# Shaping an antibody against a UPF0125 protein

The surface this antibody covers is one face of a short helix together with the loops and a bit of strand around it, a mix of small hydrophobic side chains and polar or charged ones. It belongs to DZC52_14130, a UPF0125 protein from Pseudomonadota. All the structures and binding effects here come from computation, and none has been measured.

The target sequence: MAAERIAIEVAAALPGRQVVVPLEVPRGTTLAQAVVLADLPAKLPGLEVDENRLGVFGTRRRPDEAVAEGDRVEVYRPLTADPKEVRRQLAELARARKGKG

The starting antibody Fv: VH: EVQLQESGPSLVKPSQTLSLTCSVTGDSITSNRWSWIRKFPGNKLEYMGYISHSGSTYYHPSLKSRISITRDTSKNQHYLQLSSVTTEDTATYYCANDILEYWGEGTLVTVSA VL: DIVLTQSPATLSVTPGDSVSLSCRASQSVEKLLHWYQQKSHESPRLLIKYGSQRASGIPSRFSGSGSGTDFTLSINSVETEDFGMYFCQQDLELPYTFGGGTKLEIK

This is the structural model for those sequences.
């Protein structure tokens, strides 16, 4: 029996730049592991990754939570109290999914 | 600072159940995944399993019929039970956090008649 | 299970020597490979995570490299407190596994 693998994406954005990395990972892979596997520094220079600022579909999640089939793991920039900035970050990640594949 | 401490009997007879407690200070056990690892004589390390922040568990397949990992969130403790032990279960037992960065001091459990 | 093979089993050195320890995985673990030190009567201490990132408080004489199946821990100018056991560990796939260890001892 082959090891079960699931398909996910890891997404990150900086002002004016974004990336979405498709991955196939073993079942049980955590958000933190998925972000390491995506190799984001090579793909989006200048990005600061903090495992305490990760989420799925706009919702913060713990770094040790297992990902699920079809999840998009998102790397957030430092939190701001401004709801408009949070919505902006989410819009940038959504646009990266639709426009750049 | 997160600190972990194992406790329990140091001597267990064959066929009995080994029971250990991991006490966590400096963090809530619902904020992390917590693991059990054992080190056999001869420096062989074995990952035994974990309990997640939500209470779900993973067990090493070779132990699955004998192992139980549980918790008591009000005491900030998690527990290891290993049933039907033999002398081959003699080892130092450690608890650790998810990324195995913080380890307890370890407790030697000897299985002997 | 992913088997991690460490070599050499024992390394006898004089303080001040620079050394390299090898860990080879039976299949790719990508960058999900970590290194630990364990001295006598102590718990394992995380040295290097994700192949090359030093853990907090670890002296710069320790460095890690590699990805996939071949990993190296380097100690530049071994100090007397560095003697002990060194283990690699993978967390790509459950069950997580450890290498058999390398003993670093005084010559």
């Amino acid at each position: 029996m082959a090891a079960e693998r699931i398909a996910i994406e890891v997404a990150a954005a900086l002002p004016g730049r974004q990336v979405v990395v498709p991955l196939e990972v073993p079942r049980g892979t955590t958000l933190a592991q998925a972000v390491v596997l995506a190799d984001l520094p090579a793909k989006l220079p200048g990005l600061e990754v903090d495992e305490n600022r990760l989420g799925v579909f706009g919702t913060r999640r713990r770094p040790d939570e297992a990902v699920a089939e079809g999840d998009r793991v998102e790397v957030y920039r430092p939190l701001t109290a401004d709801p408009k900035e949070v919505r902006r970050q989410l819009a940038e990640l959504a646009r990266a999914r639709k426009g750049k594949g | 600072e997160v600190q972990l401490q194992e406790s329990g009997p140091s001597l267990v007879k064959p066929s009995q159940t080994l029971s250990l407690t991991c006490s966590v200070t400096g963090d809530s056990i619902t904020s992390n995944r917590w693991s059990w690892i054992r080190k056999f004589p001869g420096n062989k390390l074995e990952y035994m399993g974990y309990i997640s922040h939500s209470g779900s568990t993973y067990y090493h397949p070779s132990l699955k019929s004998r192992i139980s990992i549980t918790r008591d969130t009000s005491k900030n403790q998690h527990y290891l039970q290993l049933s039907s032990v033999t002398t081959e279960d003699t080892a130092t037992y450690y608890c650790a956090n998810d990324i195995l960065e913080y380890w307890g001091e370890g407790t030697l459990v000897t299985v002997s008649a | 299970d992913i088997v991690l093979t460490q070599s050499p089993a024992t390394l006898s050195v004089t303080p001040g020597d620079s050394v390299s320890l090898s860990c080879r995985a039976s299949q790719s673990v990508e960058k999900l490979l970590h290194w630990y030190q364990q001295k006598s009567h102590e718990s394992p201490r995380l040295l290097i995570k994700y192949g090359s990132q030093r853990a907090s408080g670890i002296p710069s004489r320790f460095s890690g490299s590699g990805s996939g199946t071949d990993f190296t821990l380097s100690i530049n100018s071994v100090e007397t407190e560095d003697f002990g056991m060194y283990f690699c560990q993978q967390d790509l796939e459950l069950p997580y596994t450890f290498g058999g260890g390398t003993k670093l001892e005084i010559k």

Residues are numbered sequentially along each chain, not by an antibody scheme. At the outset, the light chain covers the target's helix at Q33, V36 and L37, while the heavy chain meets its loop at R62, D64 and E65. Each candidate is compared with the current lead, initially the starting design.

1. Heavy-chain R33E + light-chain Y96H gives much lower predicted affinity. R33, in CDR-H1, hydrogen-bonds to the backbone of target D64, and Y96, in CDR-L3, grazes target Q33. The candidate cannot be placed reliably on the target. An acid beside D64 could be repulsive, but either substitution may be responsible.

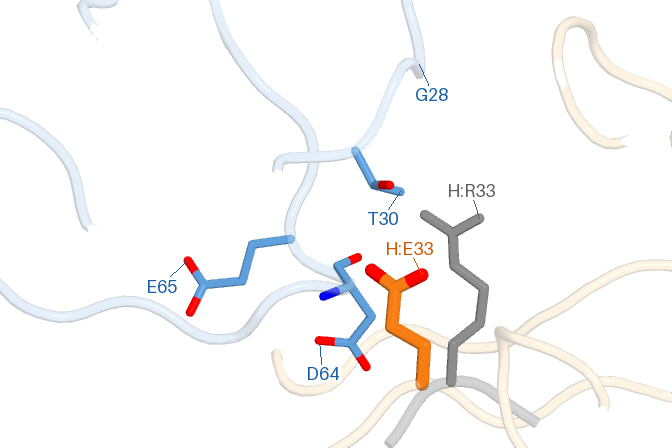
Heavy-chain R33E near target G28, T30, D64 and E65, with the old side chain in gray, the new one in orange and the target's residues in blue. In every panel, a dashed line is a polar contact in that particular model; the text follows the consensus of the predictions, so the two can differ.

2. Heavy-chain S31D + light-chain L32F is far inferior by the score. S31 makes a backbone hydrogen bond to target R62, while L32, in CDR-L1, nestles against Q33, V36 and L37 of the target helix. No dependable binding mode emerges. Phenylalanine may be too bulky for that spot, though its effect is not isolated.

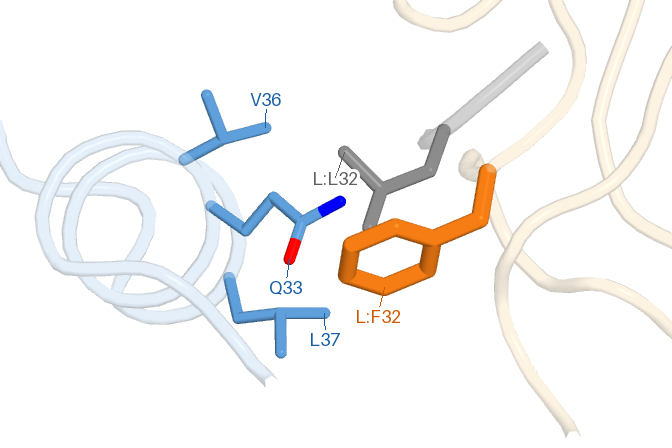
Light-chain L32F beside target Q33, V36 and L37.

3. Light-chain E30W + L92Y is predicted to destabilize the complex severely. Both original residues rest against target L37, one from CDR-L1 and one from CDR-L3. With two large rings in their place, the antibody's position becomes uncertain, perhaps because they crowd the helix.

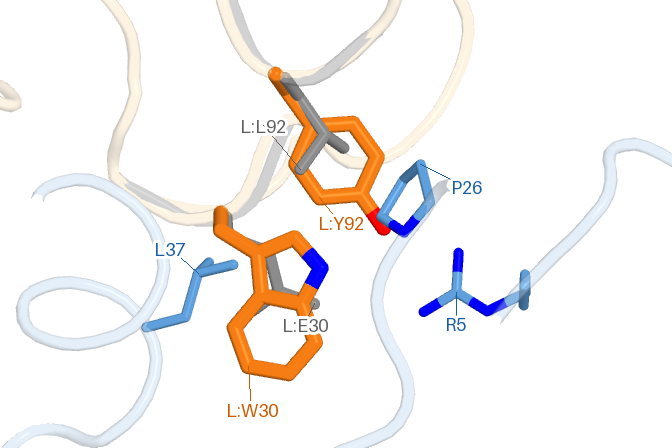
Light-chain E30W + L92Y, overlaid on the earlier design's pose, with target R5, P26 and L37.

4. Heavy-chain S31E leaves predicted affinity essentially unchanged. Glutamate keeps the backbone hydrogen bond to target R62 and lies against that arginine, but forms no salt bridge in this model. The starting design remains the lead.

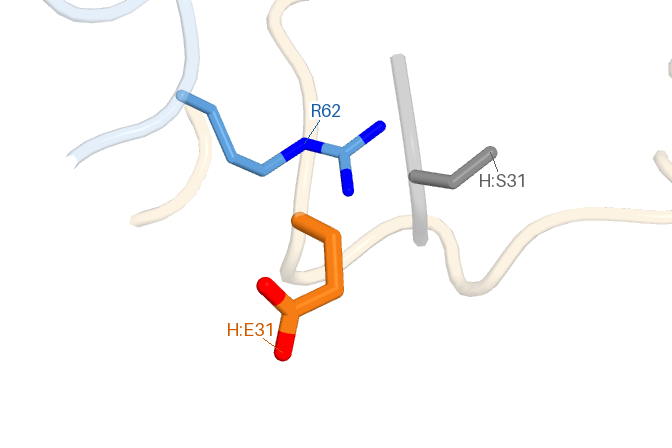
Heavy-chain S31E next to target R62.

5. With light-chain Y96L, predicted affinity is much lower. The tyrosine only brushes target Q33, yet this one substitution leaves no trustworthy model of the complex. So faint a contact hardly explains the loss. The ring may support the neighboring loops, or its hydroxyl may suit the polar glutamine.

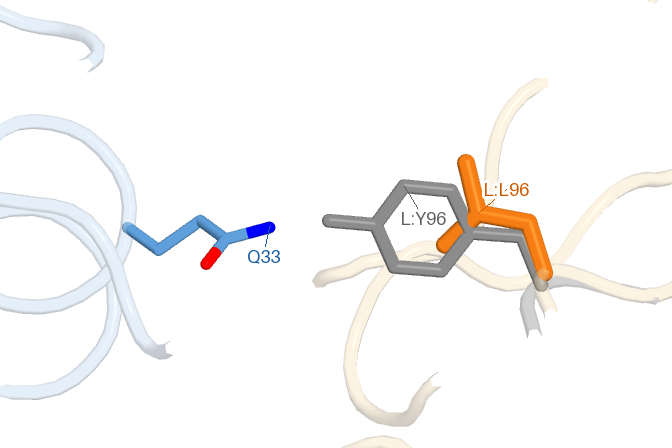
Light-chain Y96L, overlaid on the earlier design's pose, with target Q33.

6. Heavy-chain S31E + light-chain D91S is predicted to stabilize the complex. This time E31 adds a salt bridge to target R62. In CDR-L3, S91 keeps the backbone hydrogen bond to target Q33 but gives up the one made by the aspartate side chain. Since S31E alone was neutral, D91S appears to matter, by itself or in combination, possibly because a small neutral residue is easier to bury than an acid. This candidate becomes the current lead.

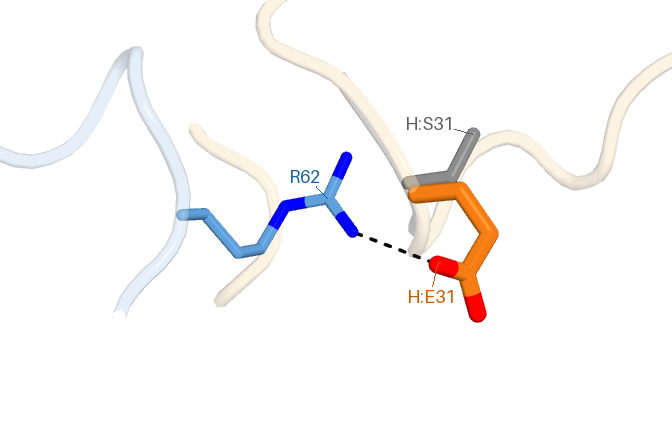
Heavy-chain S31E and target R62.

7. Light-chain L92I is inferior by the score. Leucine sits against target L37, whereas isoleucine loses that contact and only skims target P26. The two are equally large and similarly hydrophobic, so shape is the likely cause: isoleucine branches closer to the backbone.

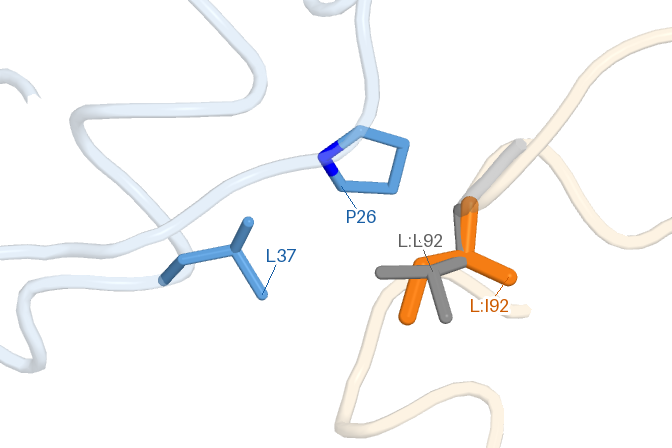
Light-chain L92I with target P26 and L37.

8. For heavy-chain D98H + light-chain Y96M, predicted affinity is lower. In CDR-H3, histidine stays in contact with target D64 and removes a close pairing of two acids. Methionine, however, loses the hydrogen bond that Y96 makes to target Q33 in the current lead, and light-chain E93 leaves target P26. The blame cannot be divided, but the result fits a need for tyrosine at 96.

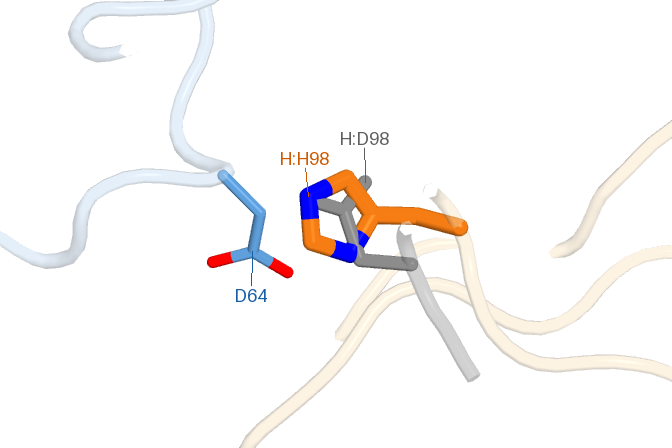
Heavy-chain D98H beside target D64.

9. Heavy-chain N32G + I99L is superior by the score and takes over as the current lead. G32, like the asparagine before it, makes only glancing contact with the target loop. I99 had no lasting contact, but L99 settles against target P63 and D64, and heavy-chain D98 eases away from D64. Heavy-chain E31 loses its backbone bond to R62. Target E51 now hydrogen-bonds to light-chain Y50 and also lies close to another acid, heavy-chain E101. Better packing and less repulsion at D64 plausibly explain the gain, though neither substitution is tested alone.

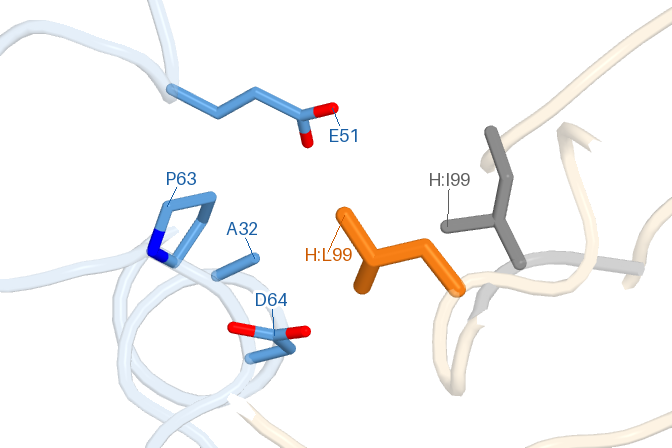
Heavy-chain I99L among target A32, E51, P63 and D64.

10. Heavy-chain R33A is predicted to destabilize the complex greatly. The arginine reaches across to hydrogen-bond with the backbone of target G28, while its own backbone bonds to D64. Alanine keeps only a faint touch on D64. Heavy-chain E31 trades its R62 salt bridge for a backbone bond, and light-chain Y50 loses its bond to E51, suggesting that R33 steadies the wider interface.

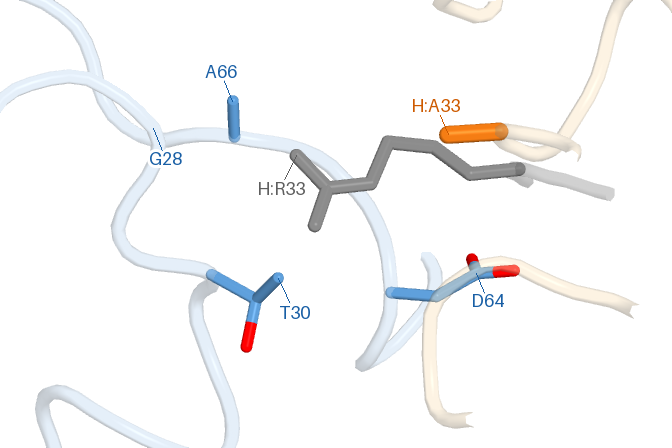
Heavy-chain R33A with target G28, T30, D64 and A66.

11. Heavy-chain E101Y gives higher predicted affinity. The glutamate in CDR-H3 faced a like charge on target E51, whereas tyrosine lies against E51 and hydrogen-bonds to it. Replacing a repulsion with a neutral hydrogen-bond donor is the probable benefit, and the substitution joins the current lead.

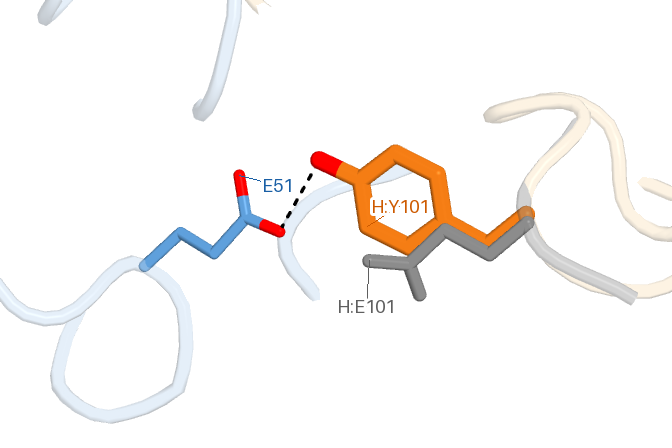
Heavy-chain E101Y next to target E51.

12. Heavy-chain D98E + light-chain L32K is far inferior by the score. D98 has only marginal contact with target D64, while L32 still fits against Q33, V36 and L37. The candidate has no well-defined position on the target. A charge on that hydrophobic patch could be costly, as could a longer acid near D64.

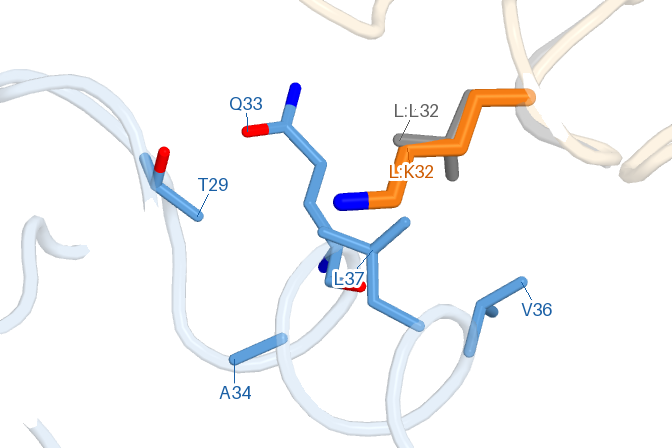
Light-chain L32K, overlaid on the earlier design's pose, with target T29, Q33, A34, V36 and L37.

13. Heavy-chain R33A, now in the lead that carries Y101, lowers predicted affinity, though less steeply than before. Alanine retains the backbone bond to target D64 but cannot reach G28, and light-chain Y50 again loses its bond to E51. A few contacts are gained, including heavy-chain L99 with target T30, but they apparently do not make up for the arginine.

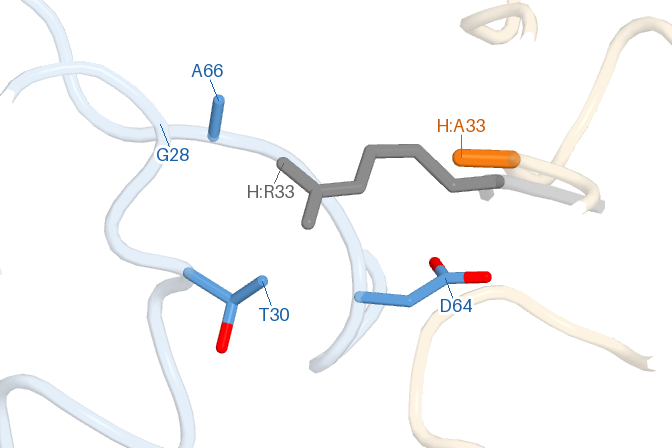
Heavy-chain R33A near target G28, T30, D64 and A66.

14. Heavy-chain S28Y + light-chain E30M is predicted to destabilize the complex. Neither serine nor tyrosine at 28, in CDR-H1, engages the target consistently, and methionine leans on target L37 just as glutamate did. The contacts do not account for this result.

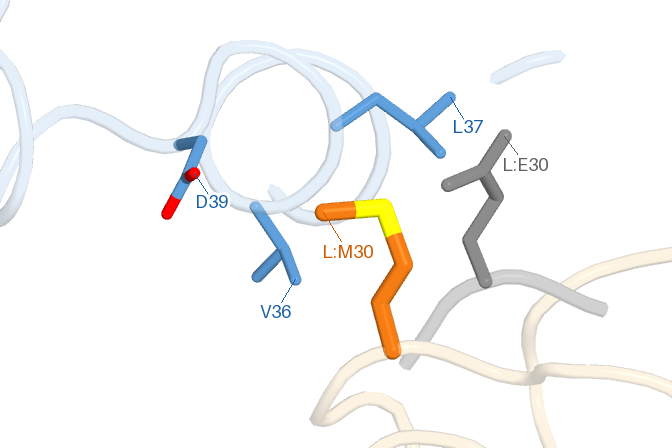
Light-chain E30M with target V36, L37 and D39.

15. With heavy-chain D98G, predicted affinity is higher, and the candidate becomes the current lead. Both residues just graze target D64, so no new contact explains the gain. Glycine may remove lingering repulsion from D64 while giving CDR-H3 room to settle.

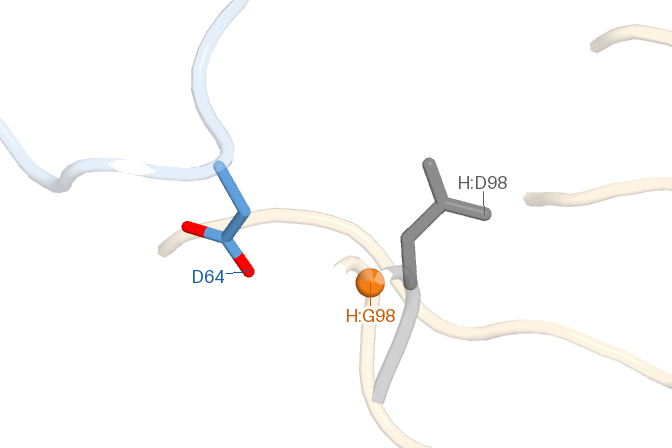
Heavy-chain D98G beside target D64.

16. Heavy-chain G98N + light-chain Y50R is far inferior by the score. Asparagine makes only slight contact with target T30 and D64. In CDR-L2, arginine keeps the tyrosine's contact with target V36 and adds a salt bridge to E51, while heavy-chain H53 loses touch with E65. Either substitution could be at fault, and a new salt bridge clearly does not guarantee a better prediction.

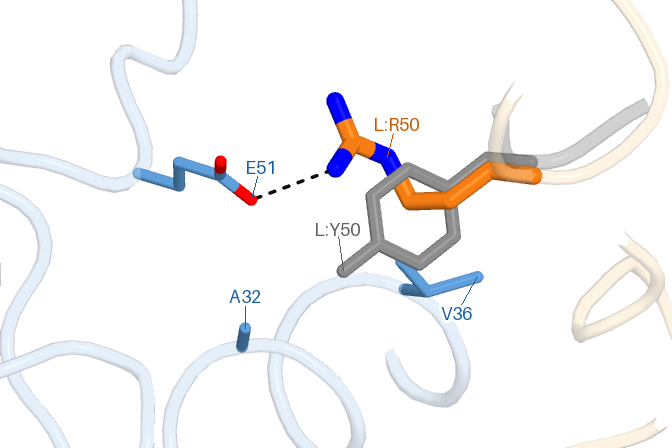
Light-chain Y50R with target A32, V36 and E51.

The best design overall is candidate 15, with much higher predicted affinity than the start and a confidently modelled interface. It carries heavy-chain S31E + N32G + D98G + I99L + E101Y and light-chain D91S.

Its sequence: VH: EVQLQESGPSLVKPSQTLSLTCSVTGDSITEGRWSWIRKFPGNKLEYMGYISHSGSTYYHPSLKSRISITRDTSKNQHYLQLSSVTTEDTATYYCANGLLYYWGEGTLVTVSA VL: DIVLTQSPATLSVTPGDSVSLSCRASQSVEKLLHWYQQKSHESPRLLIKYGSQRASGIPSRFSGSGSGTDFTLSINSVETEDFGMYFCQQSLELPYTFGGGTKLEIK

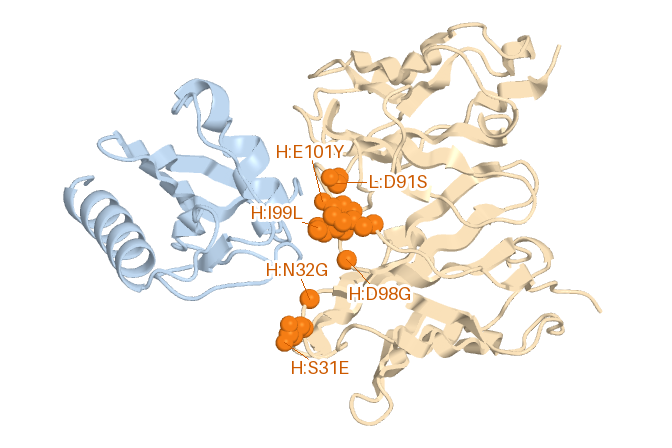
The final complex, with the target in pale blue, the binder in pale orange and the side chains that differ from the start as orange spheres.

On the target's helix, the predictions favor keeping leucines at light-chain 32 and 92 and tyrosine at 50 to cover V36 and L37, with E30 alongside. Target Q33 takes hydrogen bonds from light-chain Y96 and the backbone of a small residue at 91, while light-chain E93 rests on P26.

On the loops, they favor arginine at heavy-chain 33 to link target G28 and D64, leucine at 99 against P63 and D64, and glycine at 98. In the final model, target R62 pairs with the acids at heavy-chain 27 and 31, and heavy-chain H53 meets E65. Target E51 is served by heavy-chain Y101 and a salt bridge from K49 in the light-chain framework.

The predictions argue against acidic side chains facing target D64 or E51, and against replacing heavy-chain R33 or light-chain L92 or Y96. More tentatively, since the evidence comes from paired substitutions, they also disfavor extra bulk or a new positive charge against the hydrophobic face of the helix.